# A Nanobody Interface on a YpoC-like Domain

A methionine on one of the target's helices lay where two loops of the nanobody met, touched by a leucine from CDR1 and a phenylalanine from CDR3. The target was a YpoC-like domain-containing protein from Aeribacillus, and the site mixed such nonpolar helical surface with loops and charged side chains. All structures and binding outcomes described here were predicted by computation, and none was measured.

Target sequence: MFHLPEQFQNTAFFDEESVYLHPTDFFYYDLQYLAGMVDTRPWEASEQFLPKLFKQWKEIQTEIQRTITKPFKTDRQNMMTGICLYIQLLYWLNEKPVHSLHLDEIKKLDIAPVNIEDRLTFILKKPTQYHAYIQLNELFTETEKLFYKHQAIKKAKQKGASKNSG

Starting nanobody: QVQLVESGGGVVQPGRSLRLSCAASGFTLILLQEGWYRQAPGKQRELVASIIVAVDETNYADSVKGRFTISRDNSKNTMYLQMNSLKPEDTAVYYCAKEIFTSRGSYIYWGQGTQVTVSS

Co-folded model of the target and the binder:
Amino acid sequence: MFHLPEQFQNTAFFDEESVYLHPTDFFYYDLQYLAGMVDTRPWEASEQFLPKLFKQWKEIQTEIQRTITKPFKTDRQNMMTGICLYIQLLYWLNEKPVHSLHLDEIKKLDIAPVNIEDRLTFILKKPTQYHAYIQLNELFTETEKLFYKHQAIKKAKQKGASKNSG
Amino acid sequence: QVQLVESGGGVVQPGRSLRLSCAASGFTLILLQEGWYRQAPGKQRELVASIIVAVDETNYADSVKGRFTISRDNSKNTMYLQMNSLKPEDTAVYYCAKEIFTSRGSYIYWGQGTQVTVSS
């Protein structure tokens, strides 16, 4: 159990100021890092950790689809879980821990889908609308493509730098 | 625990203004809604204004649009309701509320309320 960092004390993923974190809790690594408690920094090892987030999204997506009510409303808890996972994915793609959930900070991220601010605003305004789920899924798909594109560019730069210095 | 403390209520004449404050301690929801509700004697509690914290998107009851403004000061962990052009029908106990989203579910926390009375 540890005391939540101040920047998360007014965020709603925990019932208490001091919590016992489980690895499946929202922002597990990010909170431990900000509190000075963890060696693991997934955002510095994105090849290893981001694929796990895509797998987690598929599990959440399956649950959302299973719980859709007619006429096509999505479960709010599952949608908010997916939104939190997506924000974590975006920060980690940019090699940063989650340090803010506000869109003013998220829009500063260099690697993101087109129009990320407007798209997340749409999702957050009415998360139980079916179109919010469709948009969230599109964001995950586009971000996965950005991840592999960014990895390919990063590997080409590493090979070029090694040959130049070599 | 989350604790919400309202202040700024009082008795004012029609046409005047009040500013309500909701100071929060403990952790609170940042991706869902915060808001102000009111309950007049003999009536059900109704939404007055809300804000989606992550995006600063606001919503207002039709009866208060153009007169009331919800805002936040994140540095003070405080939410405000600016109430202009007050009318006798605005008389109510005003409650701040925060929806807390956790991996186990969402919960709404309420303040104890502050009385606003608009009368001659």

Residues are numbered sequentially along each chain, without an antibody numbering scheme. Each step made substitutions in the parent sequence, meaning the best nanobody up to that point.

## The middle of CDR3

Step 1, S103P, was predicted to strengthen binding greatly. The binder's Ser103 had only grazed target Asp25, Phe26 and Gln77, whereas proline packed against target Phe13, Asp25 and Phe26. The neighboring binder residue, Arg104, gained a salt bridge to Asp25, and binder Leu29 reached target Leu31. Proline probably offered the aromatic rings more nonpolar surface while stiffening the loop. It entered the parent sequence.

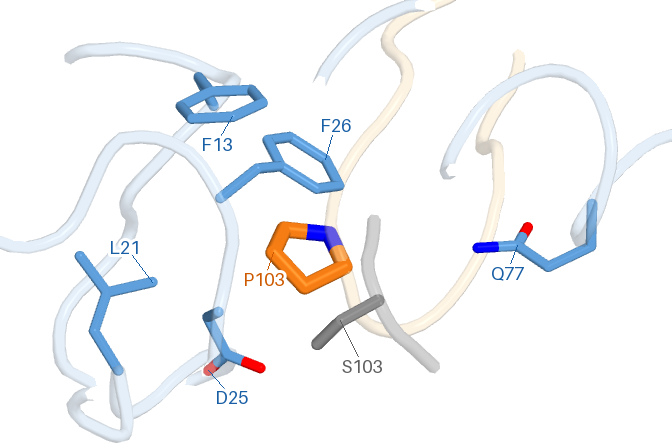
S103P, with the old side chain in gray, the new one in orange, and target residues including Phe13, Asp25 and Phe26 in blue. Here and below, any dashes link polar atoms that lie close in one sampled model; the description keeps to bonds found in a majority of the models.

## CDR1 and CDR2

In step 2, the CDR1 substitution Q33D was predicted to impair binding severely. Gln33 had made only marginal contact with target Arg76, and the variant could not be placed reliably. An acid near arginine might seem attractive, but binder Glu99 had paired with Arg76 from the start, so more negative charge may have been unwelcome. Glutamine stayed.

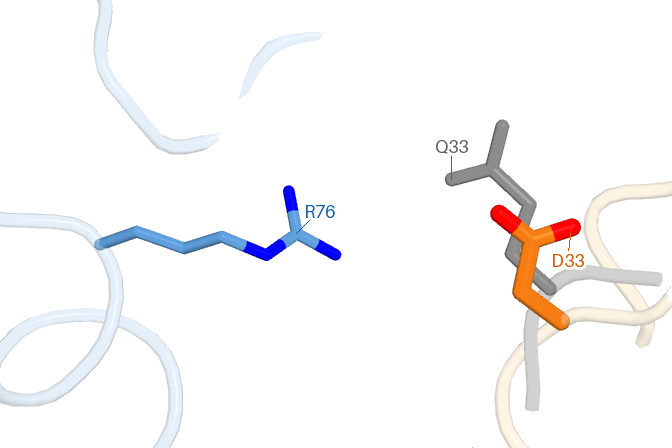
Q33D beside target Arg76.

Step 3 placed A54I in CDR2 and was computed to be unfavorable. Ala54 had formed a backbone-to-backbone hydrogen bond with target Leu103, which isoleucine exchanged for packing against target Leu124. The nanobody shifted, and although its Val55 also reached Leu124, its Val2, Leu29 and Ile30 lost contact with target Ala12, His99 and Phe13, respectively. The larger side chain apparently did not fit the existing arrangement, and alanine was kept.

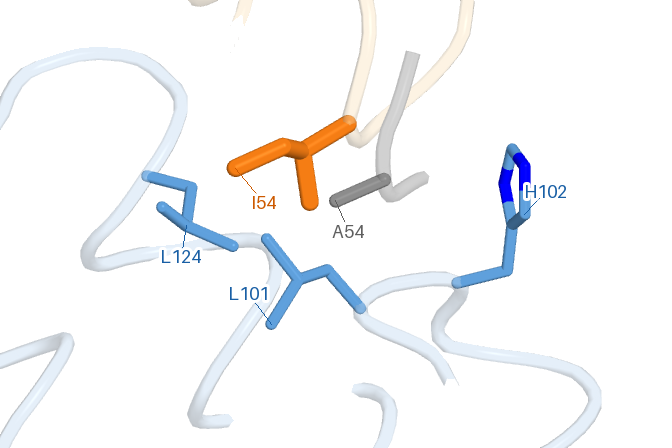
A54I with target Leu101, His102 and Leu124.

Step 4 combined I30D in CDR1 with A54V, a pair predicted to destabilize the complex markedly. Ile30 had rested against target Phe13, while aspartate only skimmed target Ser100 and Leu101. Val54 preserved the backbone bond and packed against target Leu101, Leu103 and Leu124. The binder moved, gaining contacts through Leu32 and Gln33 but losing others, including the hydrogen bond from its Val53 backbone to target His102. Either the new charge or the added bulk could have been responsible, and neither was retained.

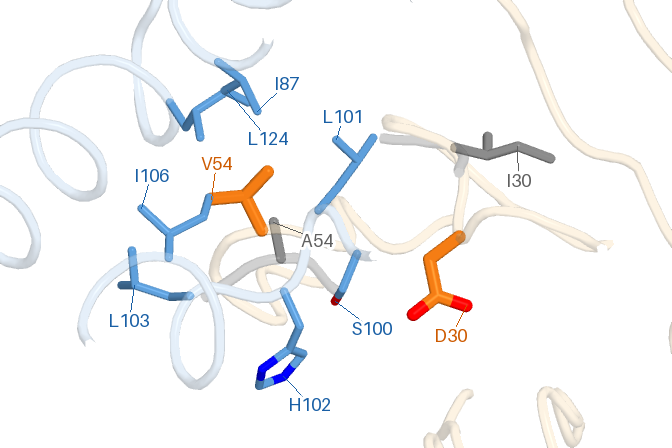
A54V and I30D among target Ser100, Leu101, His102, Leu103 and Leu124.

L29S in CDR1 and E57D in CDR2, made together in step 5, were predicted to weaken binding sharply. Binder Leu29 had lain against target Leu31, Val98 and His99, and binder Glu57 had formed a salt bridge with target Lys125. No dependable model of the complex emerged. Serine removed nonpolar surface while aspartate preserved the charge, making L29S the likelier cause, though this step alone could not separate them. The parent sequence stood.

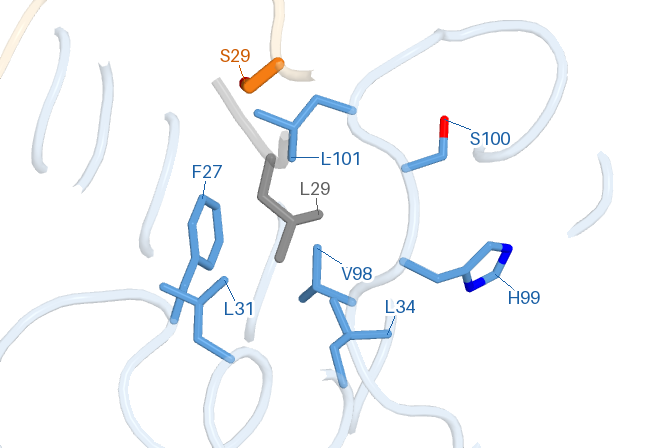
L29S, overlaid on the parent's pose, near target Leu31, Val98, His99 and Leu101.

## Nonpolar contacts across the loops

Step 6 introduced F101I in CDR3 and was computed to be highly unfavorable. The binder's Phe101 had nestled among target Phe26 and the helical residues Gln77, Met80, Thr81 and Cys84. With isoleucine, the nanobody had no convincing placement. Hydrophobicity alone seemed insufficient, perhaps because a branched chain could not reproduce the reach and flat face of a ring. Phenylalanine remained.

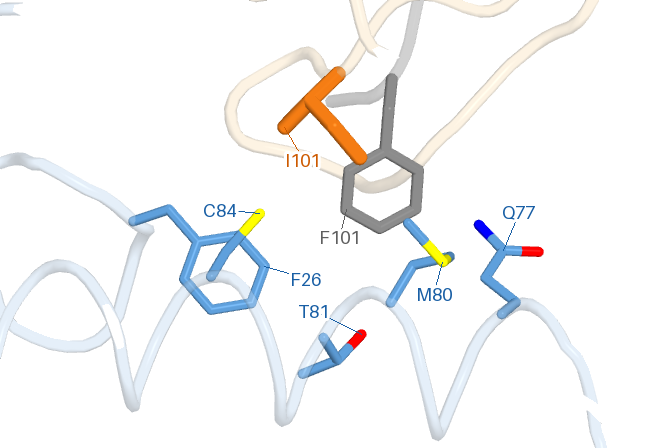
F101I with target Phe26, Gln77, Met80, Thr81 and Cys84.

Step 7 paired I30V with V55A and was predicted to diminish binding greatly. In the parent sequence, Ile30 had touched target Phe13, and Val55 in CDR2 had touched target Leu103 and Thr121. Both substitutions trimmed nonpolar side chains, so lost packing was a plausible cause, but the variant's position was too uncertain to show it. Neither could be blamed individually, and both were dropped.

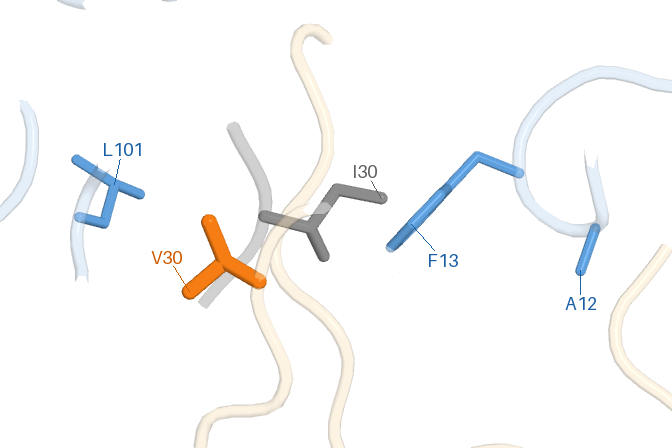
I30V near target Ala12, Phe13 and Leu101.

In step 8, F101S was predicted to destabilize the complex severely. Again no reliable binding mode was found. A small, polar serine presumably left vacant the space that the ring had filled between target Phe26 and the helix bearing Met80. The parent sequence was unchanged.

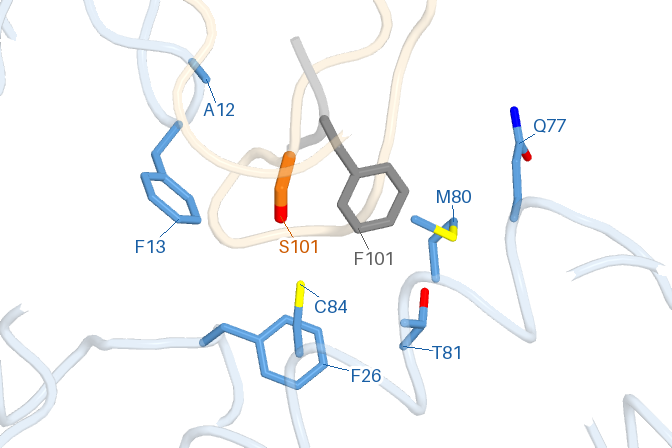
F101S with target residues including Phe26, Met80 and Cys84.

Step 9, I30M, was predicted to leave binding about the same. Methionine gave up the isoleucine's packing against target Phe13 and only brushed target Leu31. Elsewhere, binder Tyr109 gained a hydrogen bond to the Phe13 backbone, while binder Ile100 lost contact with target Ala12. These changes may have offset one another, or the original contact may have been worth little. Isoleucine was kept.

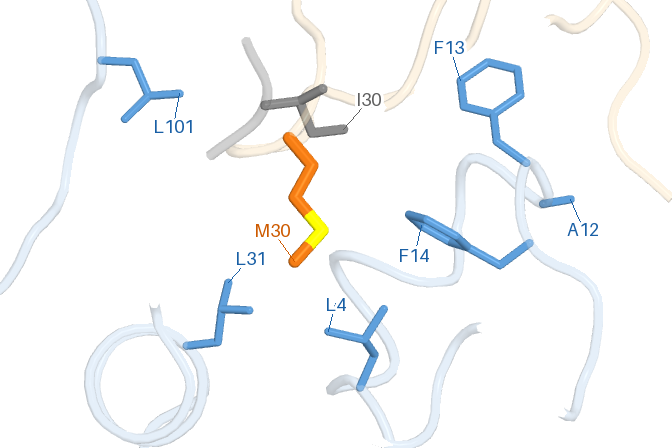
I30M near target Ala12, Phe13, Leu31 and Leu101.

## The Lys125 helix and the surface facing CDR1

Step 10 made E57D alone, which was predicted to improve binding. Like glutamate, aspartate packed against target Lys125 and formed a salt bridge with it. Target Leu124 gained contact with binder Val55 and lost it with binder Ile52, while binder Val2 and Ile30 parted from target Ala12 and Phe13. The contacts did not clearly explain the gain, although a shorter acid might hold the same ion pair with less loss of flexibility. Asp57 joined the parent sequence, and the result implicated L29S in step 5.

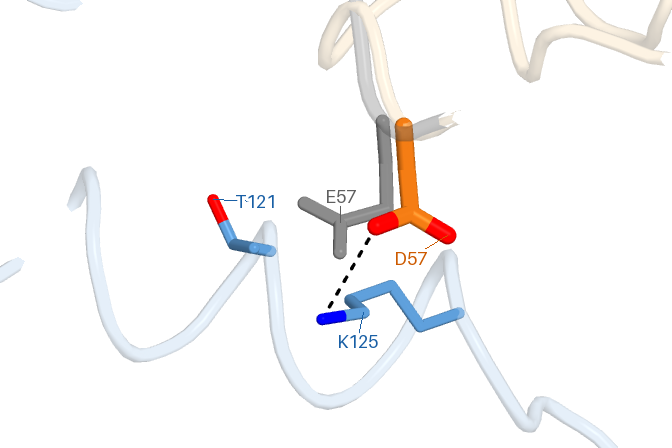
E57D beside target Thr121 and Lys125.

The CDR1 substitutions L29Y and L32G, combined in step 11, were predicted to impair binding substantially. Tyr29 kept most of the leucine's partners, lost target Phe27, and added contact with target Ser100 and a hydrogen bond to the backbone of target Val98. Gly32 all but abandoned target Met80, against which Leu32 had packed. The nanobody shifted, and its Phe101 lost contact with target Gln77 and Thr81. A new hydrogen bond apparently could not offset disturbed packing elsewhere, and the pair was discarded.

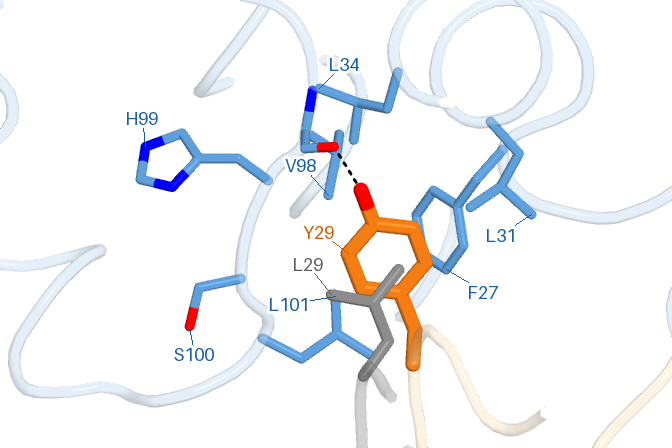
L29Y among target Phe27, Leu31, Val98, His99 and Ser100.

Step 12 combined L32G with V55I and was predicted to boost binding. Glycine again scarcely reached target Met80, but the binder settled differently and its Leu31 gained contact with target Ile83. Ile55 retained the valine's packing against target Leu103, Thr121 and Leu124 and extended it to Lys125. Fuller coverage of that helix, a more flexible CDR1, or both could have helped, and the two were carried forward together. Since Gly32 was tolerated here, Tyr29 became the stronger suspect in step 11.

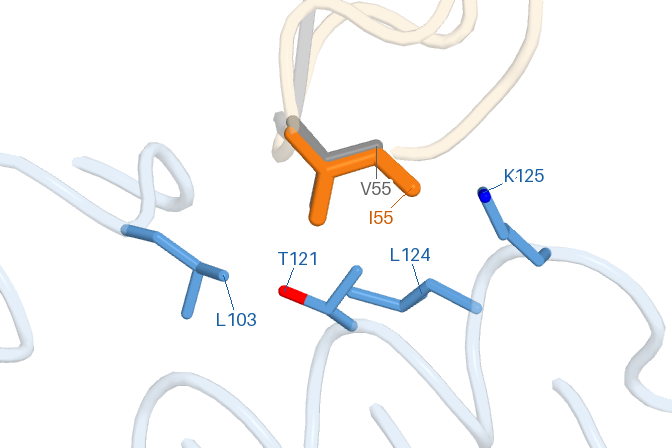
V55I with target Leu103, Thr121, Leu124 and Lys125.

Step 13, the reversion D57E, was predicted to weaken binding. Glutamate maintained both the packing and the salt bridge with target Lys125, but the nanobody changed position. Together with step 10, this suggested that the longer acid reached the same partner in a less suitable geometry. Aspartate stayed.

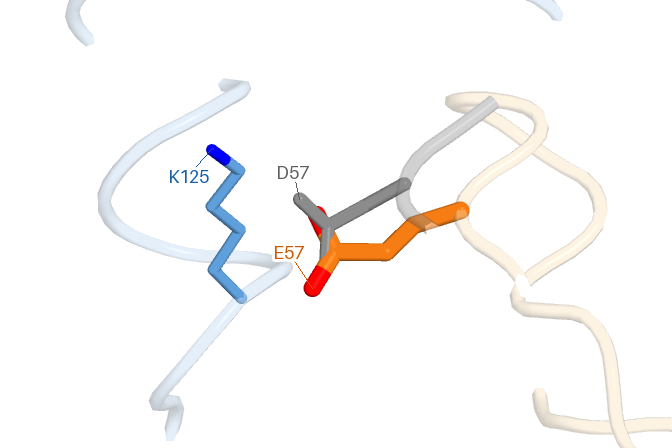
D57E beside target Lys125.

## The Met80 helix and nearby target loops

In step 14, F101H was computed to be unfavorable. Histidine still packed against target Phe26, Gln77 and Met80, and it formed hydrogen bonds with Thr81 and the backbones of Gln77 and Thr81. However, packing against target Thr81 and Cys84 disappeared, and the shifted binder lost the bond between its Val53 backbone and target His102. The smaller, polar ring seemed a partial substitute, less damaging than isoleucine or serine had been. It was not adopted.

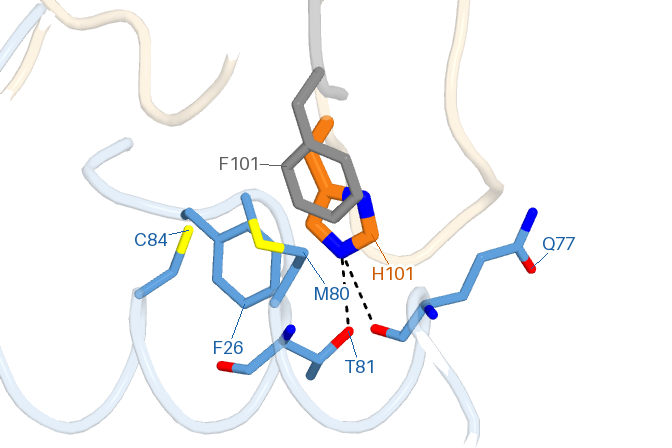
F101H among target Phe26, Gln77, Met80, Thr81 and Cys84.

Step 15 made I30N in CDR1 and was computed to be essentially neutral. By then Ile30 only grazed target Leu101, and asparagine did likewise. The pose adjusted, and binder Pro103 gained a backbone hydrogen bond to target Gln77. Tolerance of both methionine and asparagine suggested a peripheral position, and hinted that A54V and V55A had mattered in steps 4 and 7, although neither was tested alone. The parent sequence kept isoleucine.

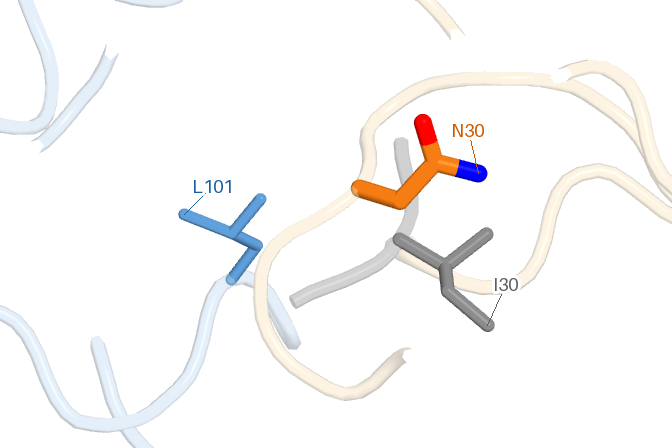
I30N beside target Leu101.

With F101Y in step 16, predicted binding was little changed. In a shifted pose, tyrosine kept target Met80, gave up the phenylalanine's other partners, and both packed against and hydrogen-bonded to target Arg76. The six-membered ring with an added hydroxyl apparently found a different but comparable arrangement. Phenylalanine was retained.

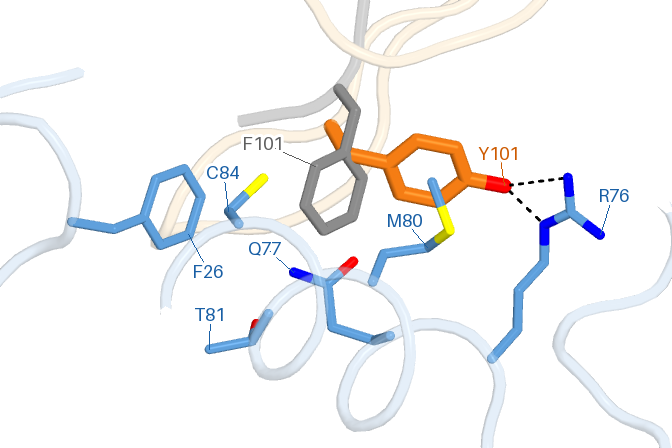
F101Y with target residues including Phe26, Arg76 and Met80.

## The whole interface

The best design was the one from step 12, carrying L32G, V55I, E57D and S103P. It was predicted to bind far better than the starting nanobody, and its interface was modelled with confidence.

Final nanobody: QVQLVESGGGVVQPGRSLRLSCAASGFTLILGQEGWYRQAPGKQRELVASIIVAIDDTNYADSVKGRFTISRDNSKNTMYLQMNSLKPEDTAVYYCAKEIFTPRGSYIYWGQGTQVTVSS

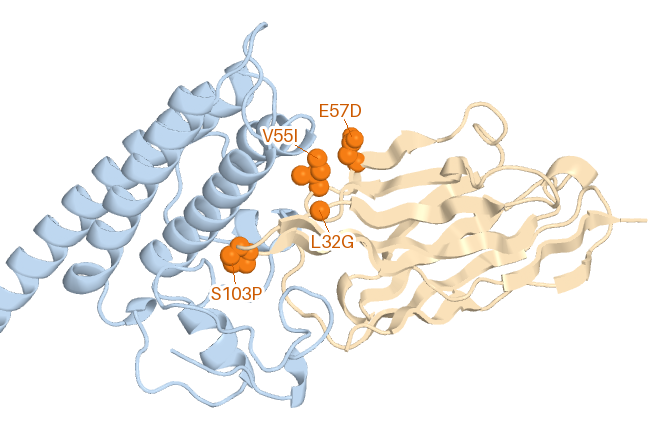
The final complex, with the target in pale blue, the binder in pale orange, and side chains that differ from the start as orange spheres.

In CDR3, the predictions favored phenylalanine or tyrosine at position 101 against target Met80, and proline at 103 against target Asp25 and Phe26. Binder Glu99 and Arg104 formed salt bridges with target Arg76 and Asp25, though neither was varied. In CDR2, they favored a small alanine at 54, bonded through its backbone to target Leu103, and the short acid aspartate at 57, facing target Lys125. Isoleucine at 55 was favored in combination with glycine at 32. In CDR1, leucine appeared to suit position 29, in the patch around target Leu31 and Val98, while position 30 accepted methionine or asparagine.

The predictions argued against aspartate at 33, added bulk at 54, and a nonaromatic side chain or histidine at 101. On the less direct evidence of paired substitutions, they also discouraged serine or tyrosine at 29 and alanine at 55.